The target was an ABM domain-containing protein from Micromonosporaceae.

Target sequence: MWRDDARRGARVLRRYVPSRPERPRDTVPTPGSLPPHRTPTIPRYEAPTGRPPYRCGILADMVWEVGLIDVTPGGEDDFVDAYRKARSLLAETPGCRSVRMTRGVESPSRFVLLVEWDSVEAHEQNFRATDRFTAWRGHIGPYFAAPPRIEHFTDLD

Starting minibinder sequence: GKSPLDIFNDILRENLTGKEKFAVYNNDDDKIIKKGMRKVYSVLAKREGEPDTDEDFEDFFAEFKKYADENQI

Predicted starting complex, target first:
């Protein structure tokens, strides 16, 4: 629909910044032919005071967060130093199992953040929705050449 | 030529202060984000041959916030 909740300004933005692609259909049920999908939950972890407790989910699968980070050319070493100072904010987050920052060999200003989470909800609720995320982005955000892109992936091994 | 997204990112880099870049990339402090994005819209409107009006900027900013919420880490 080319309908105009897309006024001129909104249309200008969309000419430059595409809509985020829909995730692969691992979350789209076929009506009546799939078992009920259970929202991933973080077993055994309780959110900070004031958040609802997680549903226990023994079958909750871990996920990888993959973050693609382009750093302003010339700022890479400073970015690495900032990451090292901030790493514990991410690594010590409840539900975070591992953190690895990698640097492009062919493209040394490109970095890939790899985080193992108990679930997408752990990443969202325990990190992104908290002061940890604000502090984390305070350290590394000044070096971004572009908005980072993140996705979550399930492990196939 | 450069992709539209590459052009957009160049405009962010070239026109925002460090404080504004931080606010934009972290989706934090809408007042600062809006201040920075007002400058970005002026550049884009000129580039597109469009009028640079506050009404059109408000629509641009609303759509930008939607995009920013979808692309955080």
């Amino acid at each position: 629909m080319w309908r105009d909740d897309a006024r001129r300004g909104a249309r200008v933005l969309r000419r430059y910044v595409p809509s985020r692609p829909e995730r692969p259909r691992d979350t789209v049920p076929t009506p009546g032919s799939l078992p009920p999908h259970r929202t991933p939950t973080i077993p055994r972890y309780e959110a900070p005071t004031g958040r609802p407790p997680y549903r226990c989910g023994i079958l909750a699968d871990m996920v990888w967060e993959v973050g693609l980070i382009d750093v302003t050319p010339g700022g890479e070493d400073d970015f690495v130093d900032a990451y090292r100072k901030a790493r514990s904010l991410l690594a010590e987050t409840p539900g975070c199992r591992s953190v690895r920052m990698t640097r492009g060999v062919e493209s040394p200003s490109r970095f890939v953040l790899l985080v193992e989470w108990d679930s997408v909800e752990a990443h969202e609720q325990n990190f992104r929705a908290t002061d940890r995320f604000t502090a984390w982005r305070g350290h590394i955000g000044p070096y971004f050449a572009a908005p980072p892109r993140i996705e979550h992936f399930t492990d196939l091994d | 030529g450069k992709s539209p997204l590459d052009i957009f990112n160049d405009i962010l880099r070239e026109n925002l202060t460090g404080k504004e870049k931080f606010a934009v990339y972290n989706n934090d402090d809408d007042k600062i984000i809006k201040k920075g994005m007002r400058k970005v819209y002026s550049v884009l409107a000129k580039r597109e041959g469009e009028p640079d009006t506050d009404e059109d900027f408000e629509d641009f900013f609303a759509e930008f916030k939607k995009y920013a919420d979808e692309n955080q880490i």

All structures and binding outcomes here were computed, and none was measured in an assay.

The first mutant had glutamate in place of Asp6, a helix 1 residue of the binder with no steady target contact. Predicted binding was about the same, and the starting design remained the reference. The pose shifted, but Glu6 also found no lasting partner.

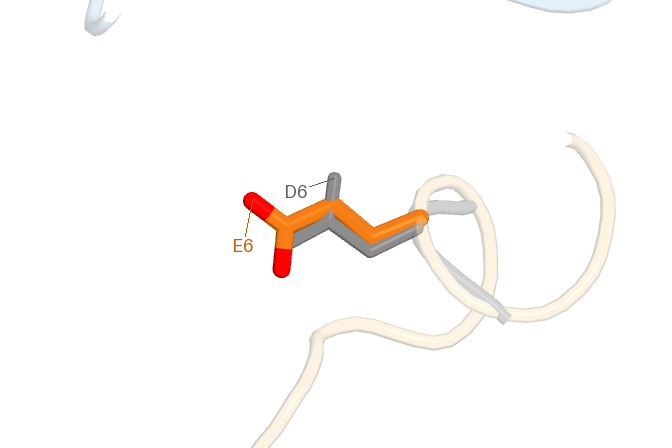
Glutamate in place of Asp6, with the old side chain gray, the new one orange and no target residue (otherwise blue) close enough to draw. In every panel, a dashed line is a polar contact in that particular model; the text follows the consensus of the predictions, so the two can differ.

The next edit put glutamine in place of Asn26, in helix 2, which also lacked a steady contact. Computed binding hardly moved, and the edit was dropped. In an altered pose, the Gln26 backbone hydrogen-bonded to target Arg44, without evident benefit.

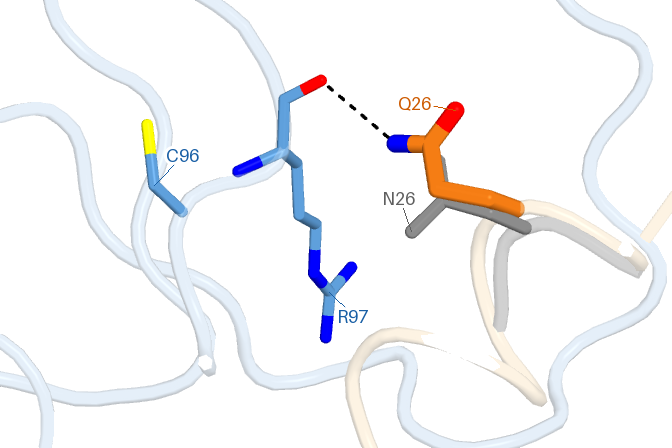
Glutamine in place of Asn26, with target Cys96 and Arg97.

Tyrosine was tried in place of Phe22, another helix 2 residue without a stable partner. Predicted affinity was similar, so the reference stood. Tyr22 remained unengaged, while the binder moved to bring its Asn9, Leu12 and Lys21 against target Leu59.

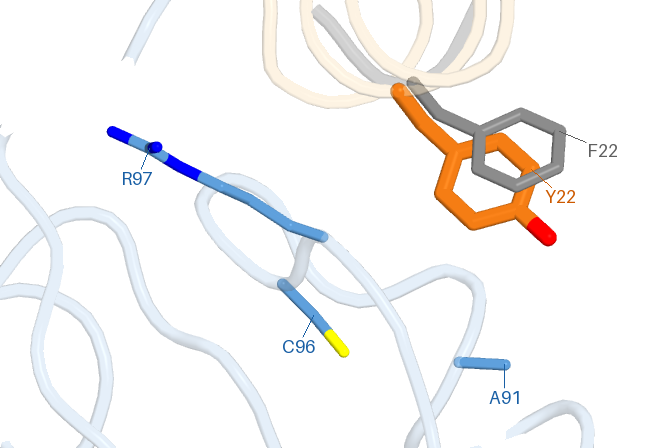
Tyrosine in place of Phe22, with target Ala91, Cys96 and Arg97.

One mutant combined tryptophan in place of Tyr25, serine in place of Phe60 and tyrosine in place of Ile73. Tyr25 had no steady contact, Phe60 in helix 4 lay against target Gly9 and Leu13, and the terminal Ile73 touched target Ile69, Pro148 and Ile150. The set was predicted to weaken binding and was discarded. No reliable pose emerged. Small, polar serine may have left the Leu13 patch uncovered, although no edit could be blamed individually.

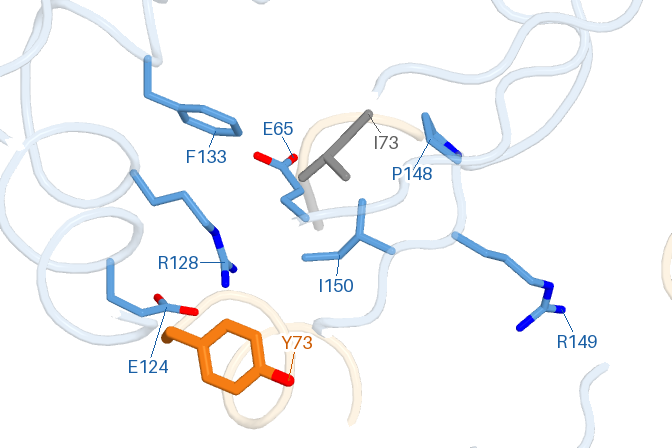
Tyrosine in place of Ile73, overlaid on the reference pose near target Phe133, Pro148 and Ile150.

With tryptophan in place of the unengaged Asn26, predicted binding was essentially unchanged, and the edit was not kept. The binder moved, setting Trp26 against target Pro53 and again meeting target Leu59.

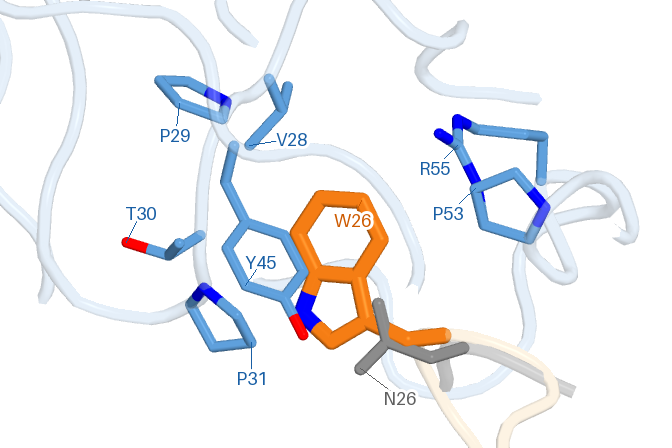
Tryptophan in place of Asn26, with target Tyr45, Pro53 and Arg55.

Alanine in place of Phe22 removed a ring that had no consistent target contact. Computed binding stayed level, leaving the reference as it was. Ala22 made no steady contact either, and the pose again moved to target Leu59. Such drift without gain or loss suggested a loosely defined starting pose.

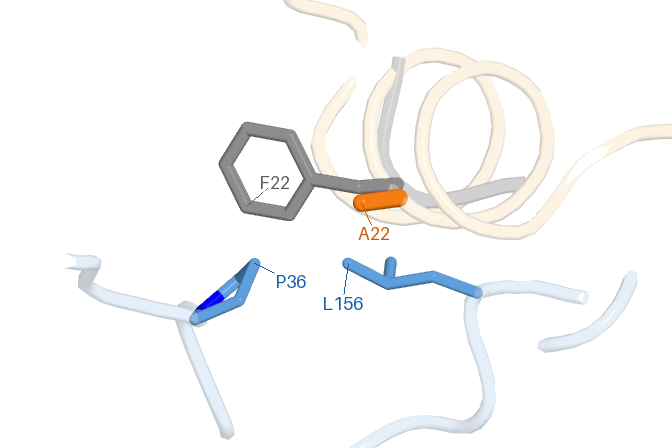
Alanine in place of Phe22, with target Pro36 and Leu156.

Tyrosine in place of Ile73 was then tested alone, at the position touching target Ile69, Pro148 and Ile150. Predicted affinity was about the same, and isoleucine stayed. Tyr73 lay against target Pro53 and Arg55 in a different pose. This edit alone therefore did not account for the earlier triple mutant's decline.

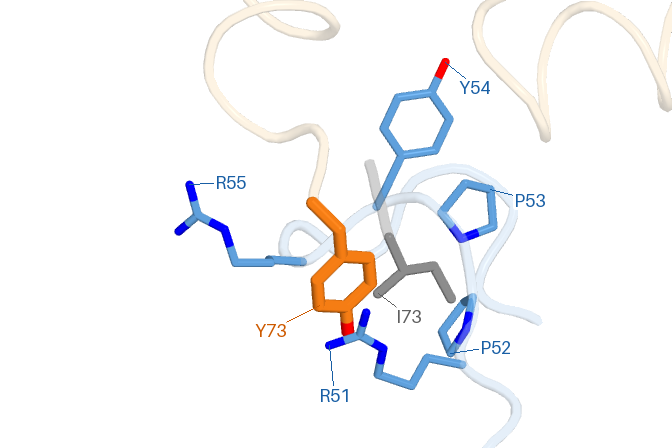
Tyrosine in place of Ile73, with target Arg51 through Arg55.

The next mutant had phenylalanine in place of Arg13, methionine in place of Arg47 and lysine in place of Phe60. Binder Arg13 had no steady contact, Arg47 grazed target Tyr16, and Phe60 covered target Gly9 and Leu13. Computed binding went down, and the edits were dropped. The complex had no dependable pose. Lysine plausibly suited this nonpolar patch on an arginine-rich helix poorly, but its effect was not isolated.

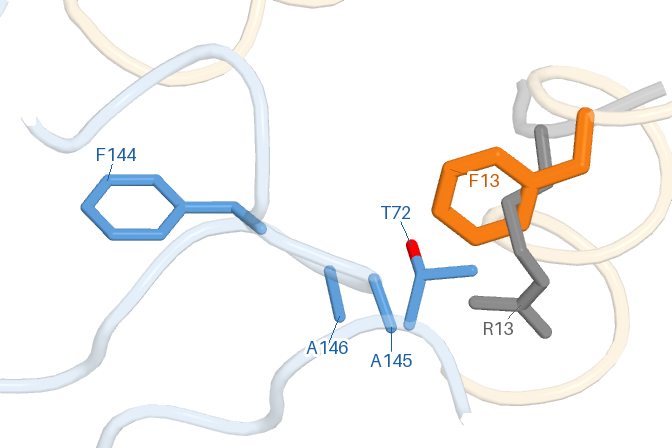
Phenylalanine in place of Arg13, overlaid on the reference pose near target Thr72, Phe144, Ala145 and Ala146.

Leucine alone was put in place of Phe60, over target Gly9 and Leu13. The edit was predicted to strengthen binding, and this mutant became the reference. Leu60 contacted target Leu13 and Arg14 in a shifted pose. Binder Pro4, Leu5 and Phe8 reached target Arg15, Arg149 and Pro18, respectively, while Leu5 lost its backbone hydrogen bond to target Tyr16. Leucine preserved nonpolar contact, and the gain may have come from the repositioning.

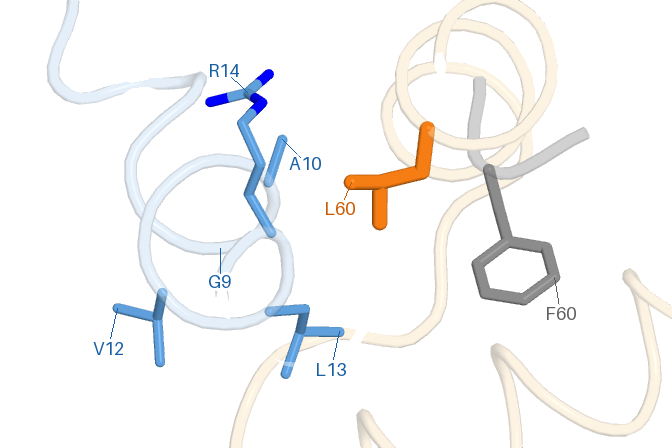
Leucine in place of Phe60, with target Gly9, Ala10, Val12, Leu13 and Arg14.

Threonine was introduced in place of Ile7, which rested against target Tyr16 from helix 1. Predicted binding was far weaker, and the reference was retained. No reliable pose was found, so contacts could not explain the loss; this particular sequence may have depended on the larger nonpolar side chain.

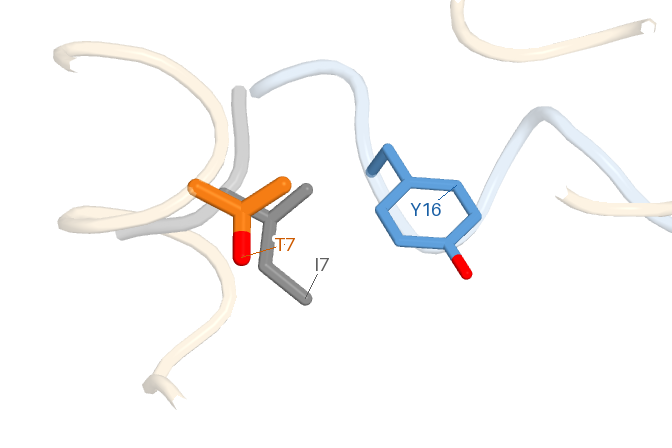
Threonine in place of Ile7, overlaid on the reference pose beside target Tyr16.

Histidine went in place of Tyr41, a helix 3 residue then touching target Leu13. Computed binding fell sharply, and the edit was rejected. The pose could not be confidently assigned. A smaller, more polar ring may have covered the leucine less well or disturbed the binder's own packing.

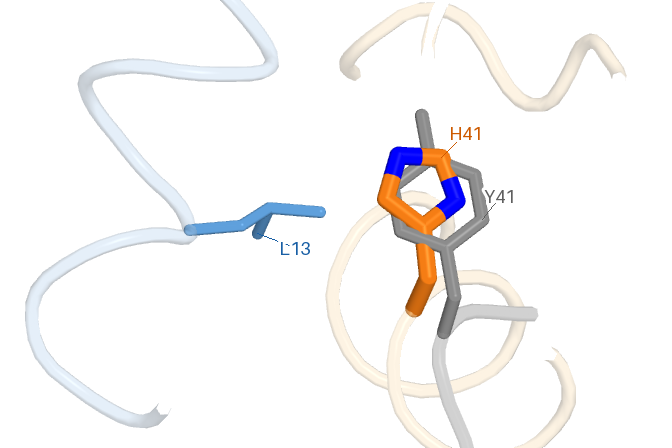
Histidine in place of Tyr41, overlaid on the reference pose beside target Leu13.

The following mutant had tyrosine in place of Phe64, which lay against target Val17 and Pro18 from helix 4. Predicted affinity was higher, and the edit was carried forward. Tyr64 kept the same partners. The binder's Ile73 gained a backbone hydrogen bond to target Trp136, while its Glu50 and Asp59 lost salt bridges to target Arg8 and Arg7. These changes did not clearly explain the gain.

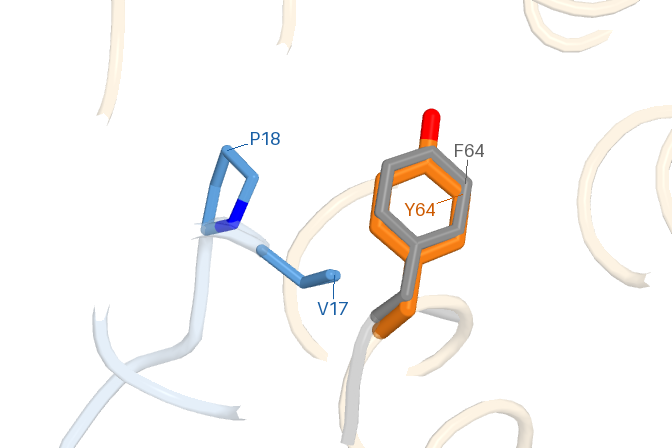
Tyrosine in place of Phe64, with target Val17 and Pro18.

Threonine in place of Ile7, still beside target Tyr16, was retried on this reference. Computed binding went up, and the mutant became the new reference. Thr7 maintained the contact, the backbone bond between binder Leu5 and target Tyr16 returned, and binder Glu50 regained target Arg8. Binder Tyr64 lost target Val17, and Tyr67 lost target Pro18 and Ser19. The two threonine mutants differed only at position 64, so the edit's effect appeared to depend on its background.

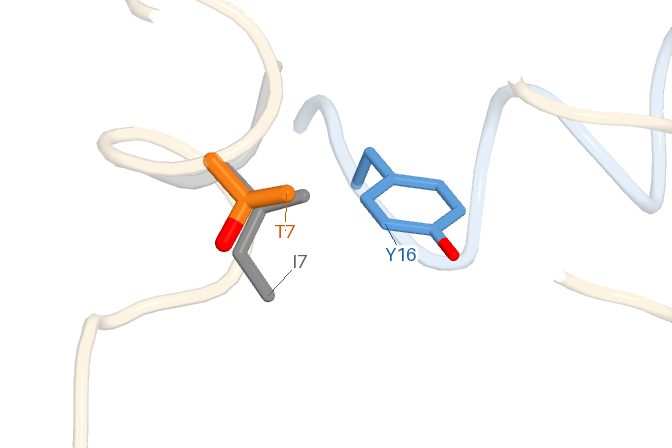
Threonine in place of Ile7, with target Tyr16.

Glutamate was placed in helix 4 in place of Asp56, which formed a salt bridge with target Arg8. Predicted affinity was much lower, and the edit was discarded. No trustworthy pose remained. Since the charge was conserved, the longer side chain may have fitted poorly here.

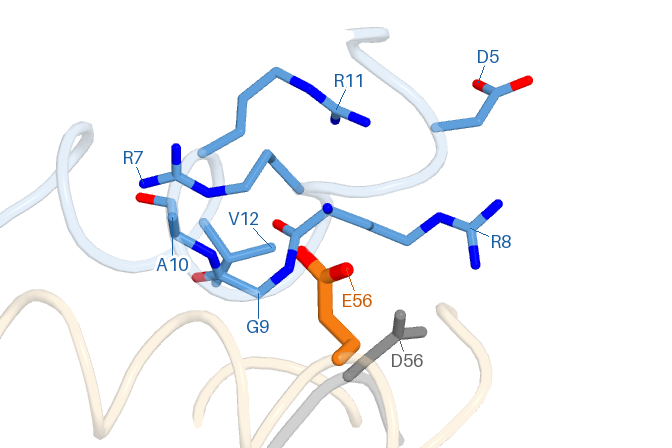
Glutamate in place of Asp56, overlaid on the reference pose near target Arg7, Arg8 and Gly9.

Another mutant combined proline in place of Gly18, asparagine in place of Asp56 and phenylalanine in place of Leu60. Gly18 in helix 2 had no steady contact, Asp56 paired with target Arg8, and Leu60 touched target Gly9 and Leu13. Predicted binding was stronger, and all three edits entered the reference. Binder Pro18 stayed off the interface, Asn56 only brushed target Arg8 and Gly9, and Phe60 spanned target Gly9, Val12 and Leu13. Binder Leu5 and Tyr67 gained target Val17 and Pro18. Proline may have stiffened the binder, and the ring may have covered the patch more broadly, but neither effect was isolated. The Asp56 salt bridge was evidently dispensable in this combination.

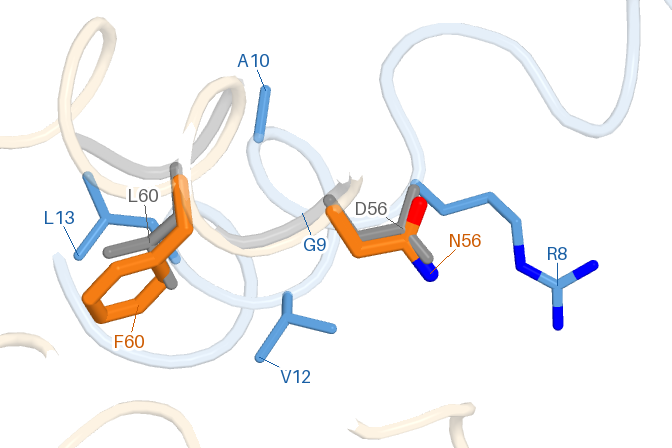
Phenylalanine in place of Leu60 and asparagine in place of Asp56, with target Arg8, Gly9, Val12 and Leu13.

Phenylalanine was tried in place of Ile73, which now nestled against target Gly67, Ile69, Leu113 and Pro148, its backbone hydrogen-bonded to target Arg137. The edit was predicted to weaken binding and was not adopted. Phe73 added contacts with target Trp136 and Ile150, but its backbone bond switched to Trp136, and binder Asn71 lost its hydrogen bond to target Arg20. The bulkier ring may have displaced the binder's tail.

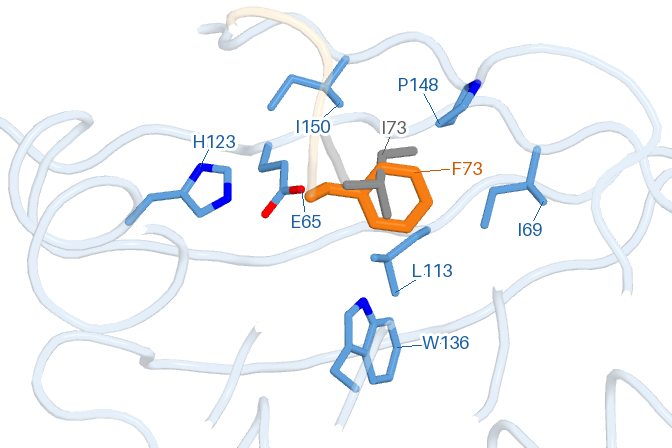
Phenylalanine in place of Ile73, with target Ile69, Leu113, Trp136, Pro148 and Ile150.

The next mutant had histidine in place of Glu48, phenylalanine in place of Glu50 and serine in place of Tyr67. Glu48 in helix 3 paired with target Arg15 and hydrogen-bonded to target Tyr16. Glu50, in the following loop, bridged target Arg8 and Arg15, and Tyr67 in helix 4 covered target Val17 and Pro18. Computed binding dropped steeply, and the reference stood. His48 retained the hydrogen bond, Phe50 lay against target Gly9 and Val12, and Ser67 bonded to the backbone of target Pro18. Losing these salt bridges and the tyrosine ring probably mattered, although their shares could not be separated.

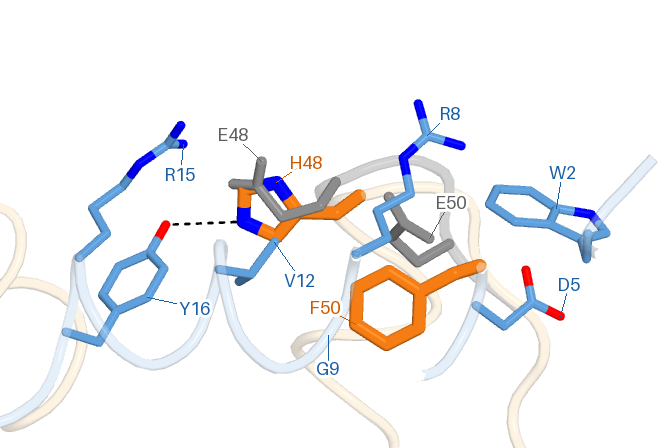
Histidine in place of Glu48 and phenylalanine in place of Glu50, with target Arg8, Val12, Arg15 and Tyr16.

Glutamine was put in place of Arg47, a helix 3 residue in marginal contact with target Tyr16. Predicted affinity was little changed, and arginine was kept. Gln47 was equally peripheral, suggesting that the charge contributed little.

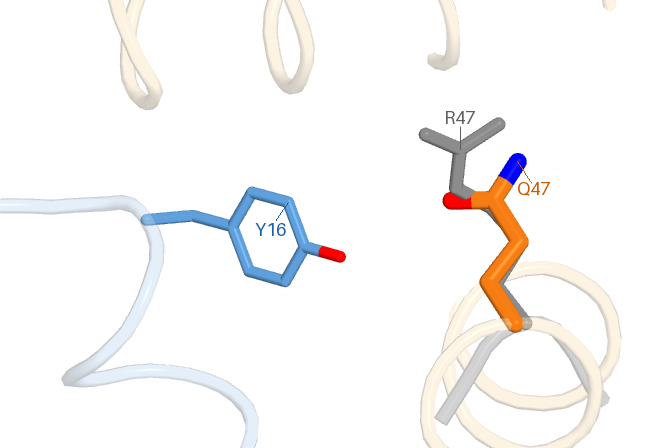
Glutamine in place of Arg47, with target Tyr16.

A further mutant carried tyrosine in place of Phe8, methionine in place of Leu44 and lysine in place of Glu50. Phe8 in helix 1 contacted target Leu13, Tyr16 and Val17, Leu44 in helix 3 touched target Tyr16, and Glu50 paired with target Arg8 and Arg15. Predicted binding was far weaker, and the edits were rejected. The binder moved, none of the new residues held a steady contact, and Leu5 lost its backbone bond to target Tyr16. Charge reversal beside the arginines and a hydroxyl in a nonpolar patch were both plausible causes.

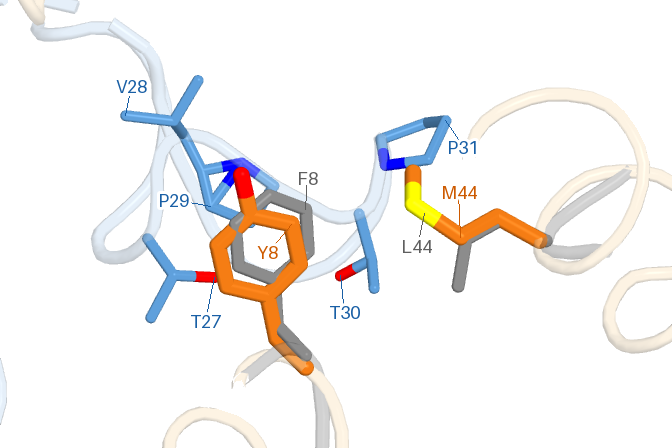
Tyrosine in place of Phe8 and methionine in place of Leu44, with target Thr27 through Pro31.

The best design was the last reference, which differed from the start by Thr7, Pro18, Asn56 and Tyr64. Its predicted binding was far stronger, and its interface was modelled with confidence.

Final sequence: GKSPLDTFNDILRENLTPKEKFAVYNNDDDKIIKKGMRKVYSVLAKREGEPDTDENFEDFFAEYKKYADENQI

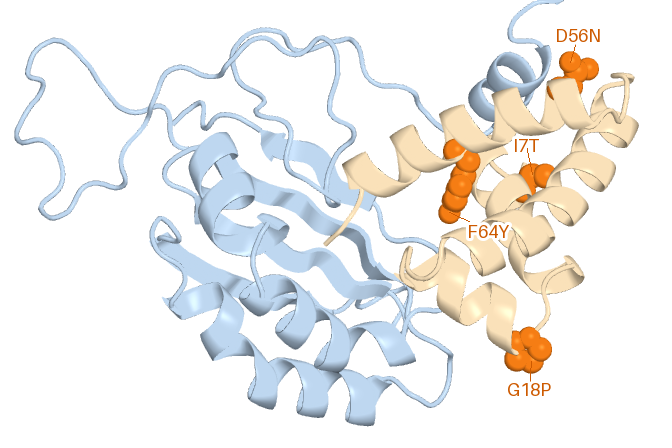
The final complex, with the target pale blue, the binder pale orange and side chains that differ from the start as orange spheres.

Overall, the predictions favored nonpolar cover over target Val12, Leu13, Tyr16 and Val17, supplied by binder Phe8, Tyr41, Leu44, Phe60, Tyr64 and Tyr67. Binder Pro4 and Thr7 flanked target Tyr16, and Leu5 bonded to its backbone. Around this patch, the best model paired acidic side chains with target arginines: Glu48 with Arg15, Glu50 with Arg8 and Arg15, and Glu63 with Arg14. At the binder's tail, isoleucine was preferred to phenylalanine at position 73, against target Ile69, Leu113 and Pro148. Binder Tyr25 also lay along target Phe144 through Pro147, though it was never edited alone.

The predictions disfavored histidine at binder position 41 and glutamate at 56, where the shorter aspartate or asparagine was accommodated. Mutants with serine or lysine at 60, or without the acid at 50, also fared poorly, though always alongside other edits. The preferences for threonine or isoleucine at 7, and possibly leucine or phenylalanine at 60, depended on the rest of the binder sequence.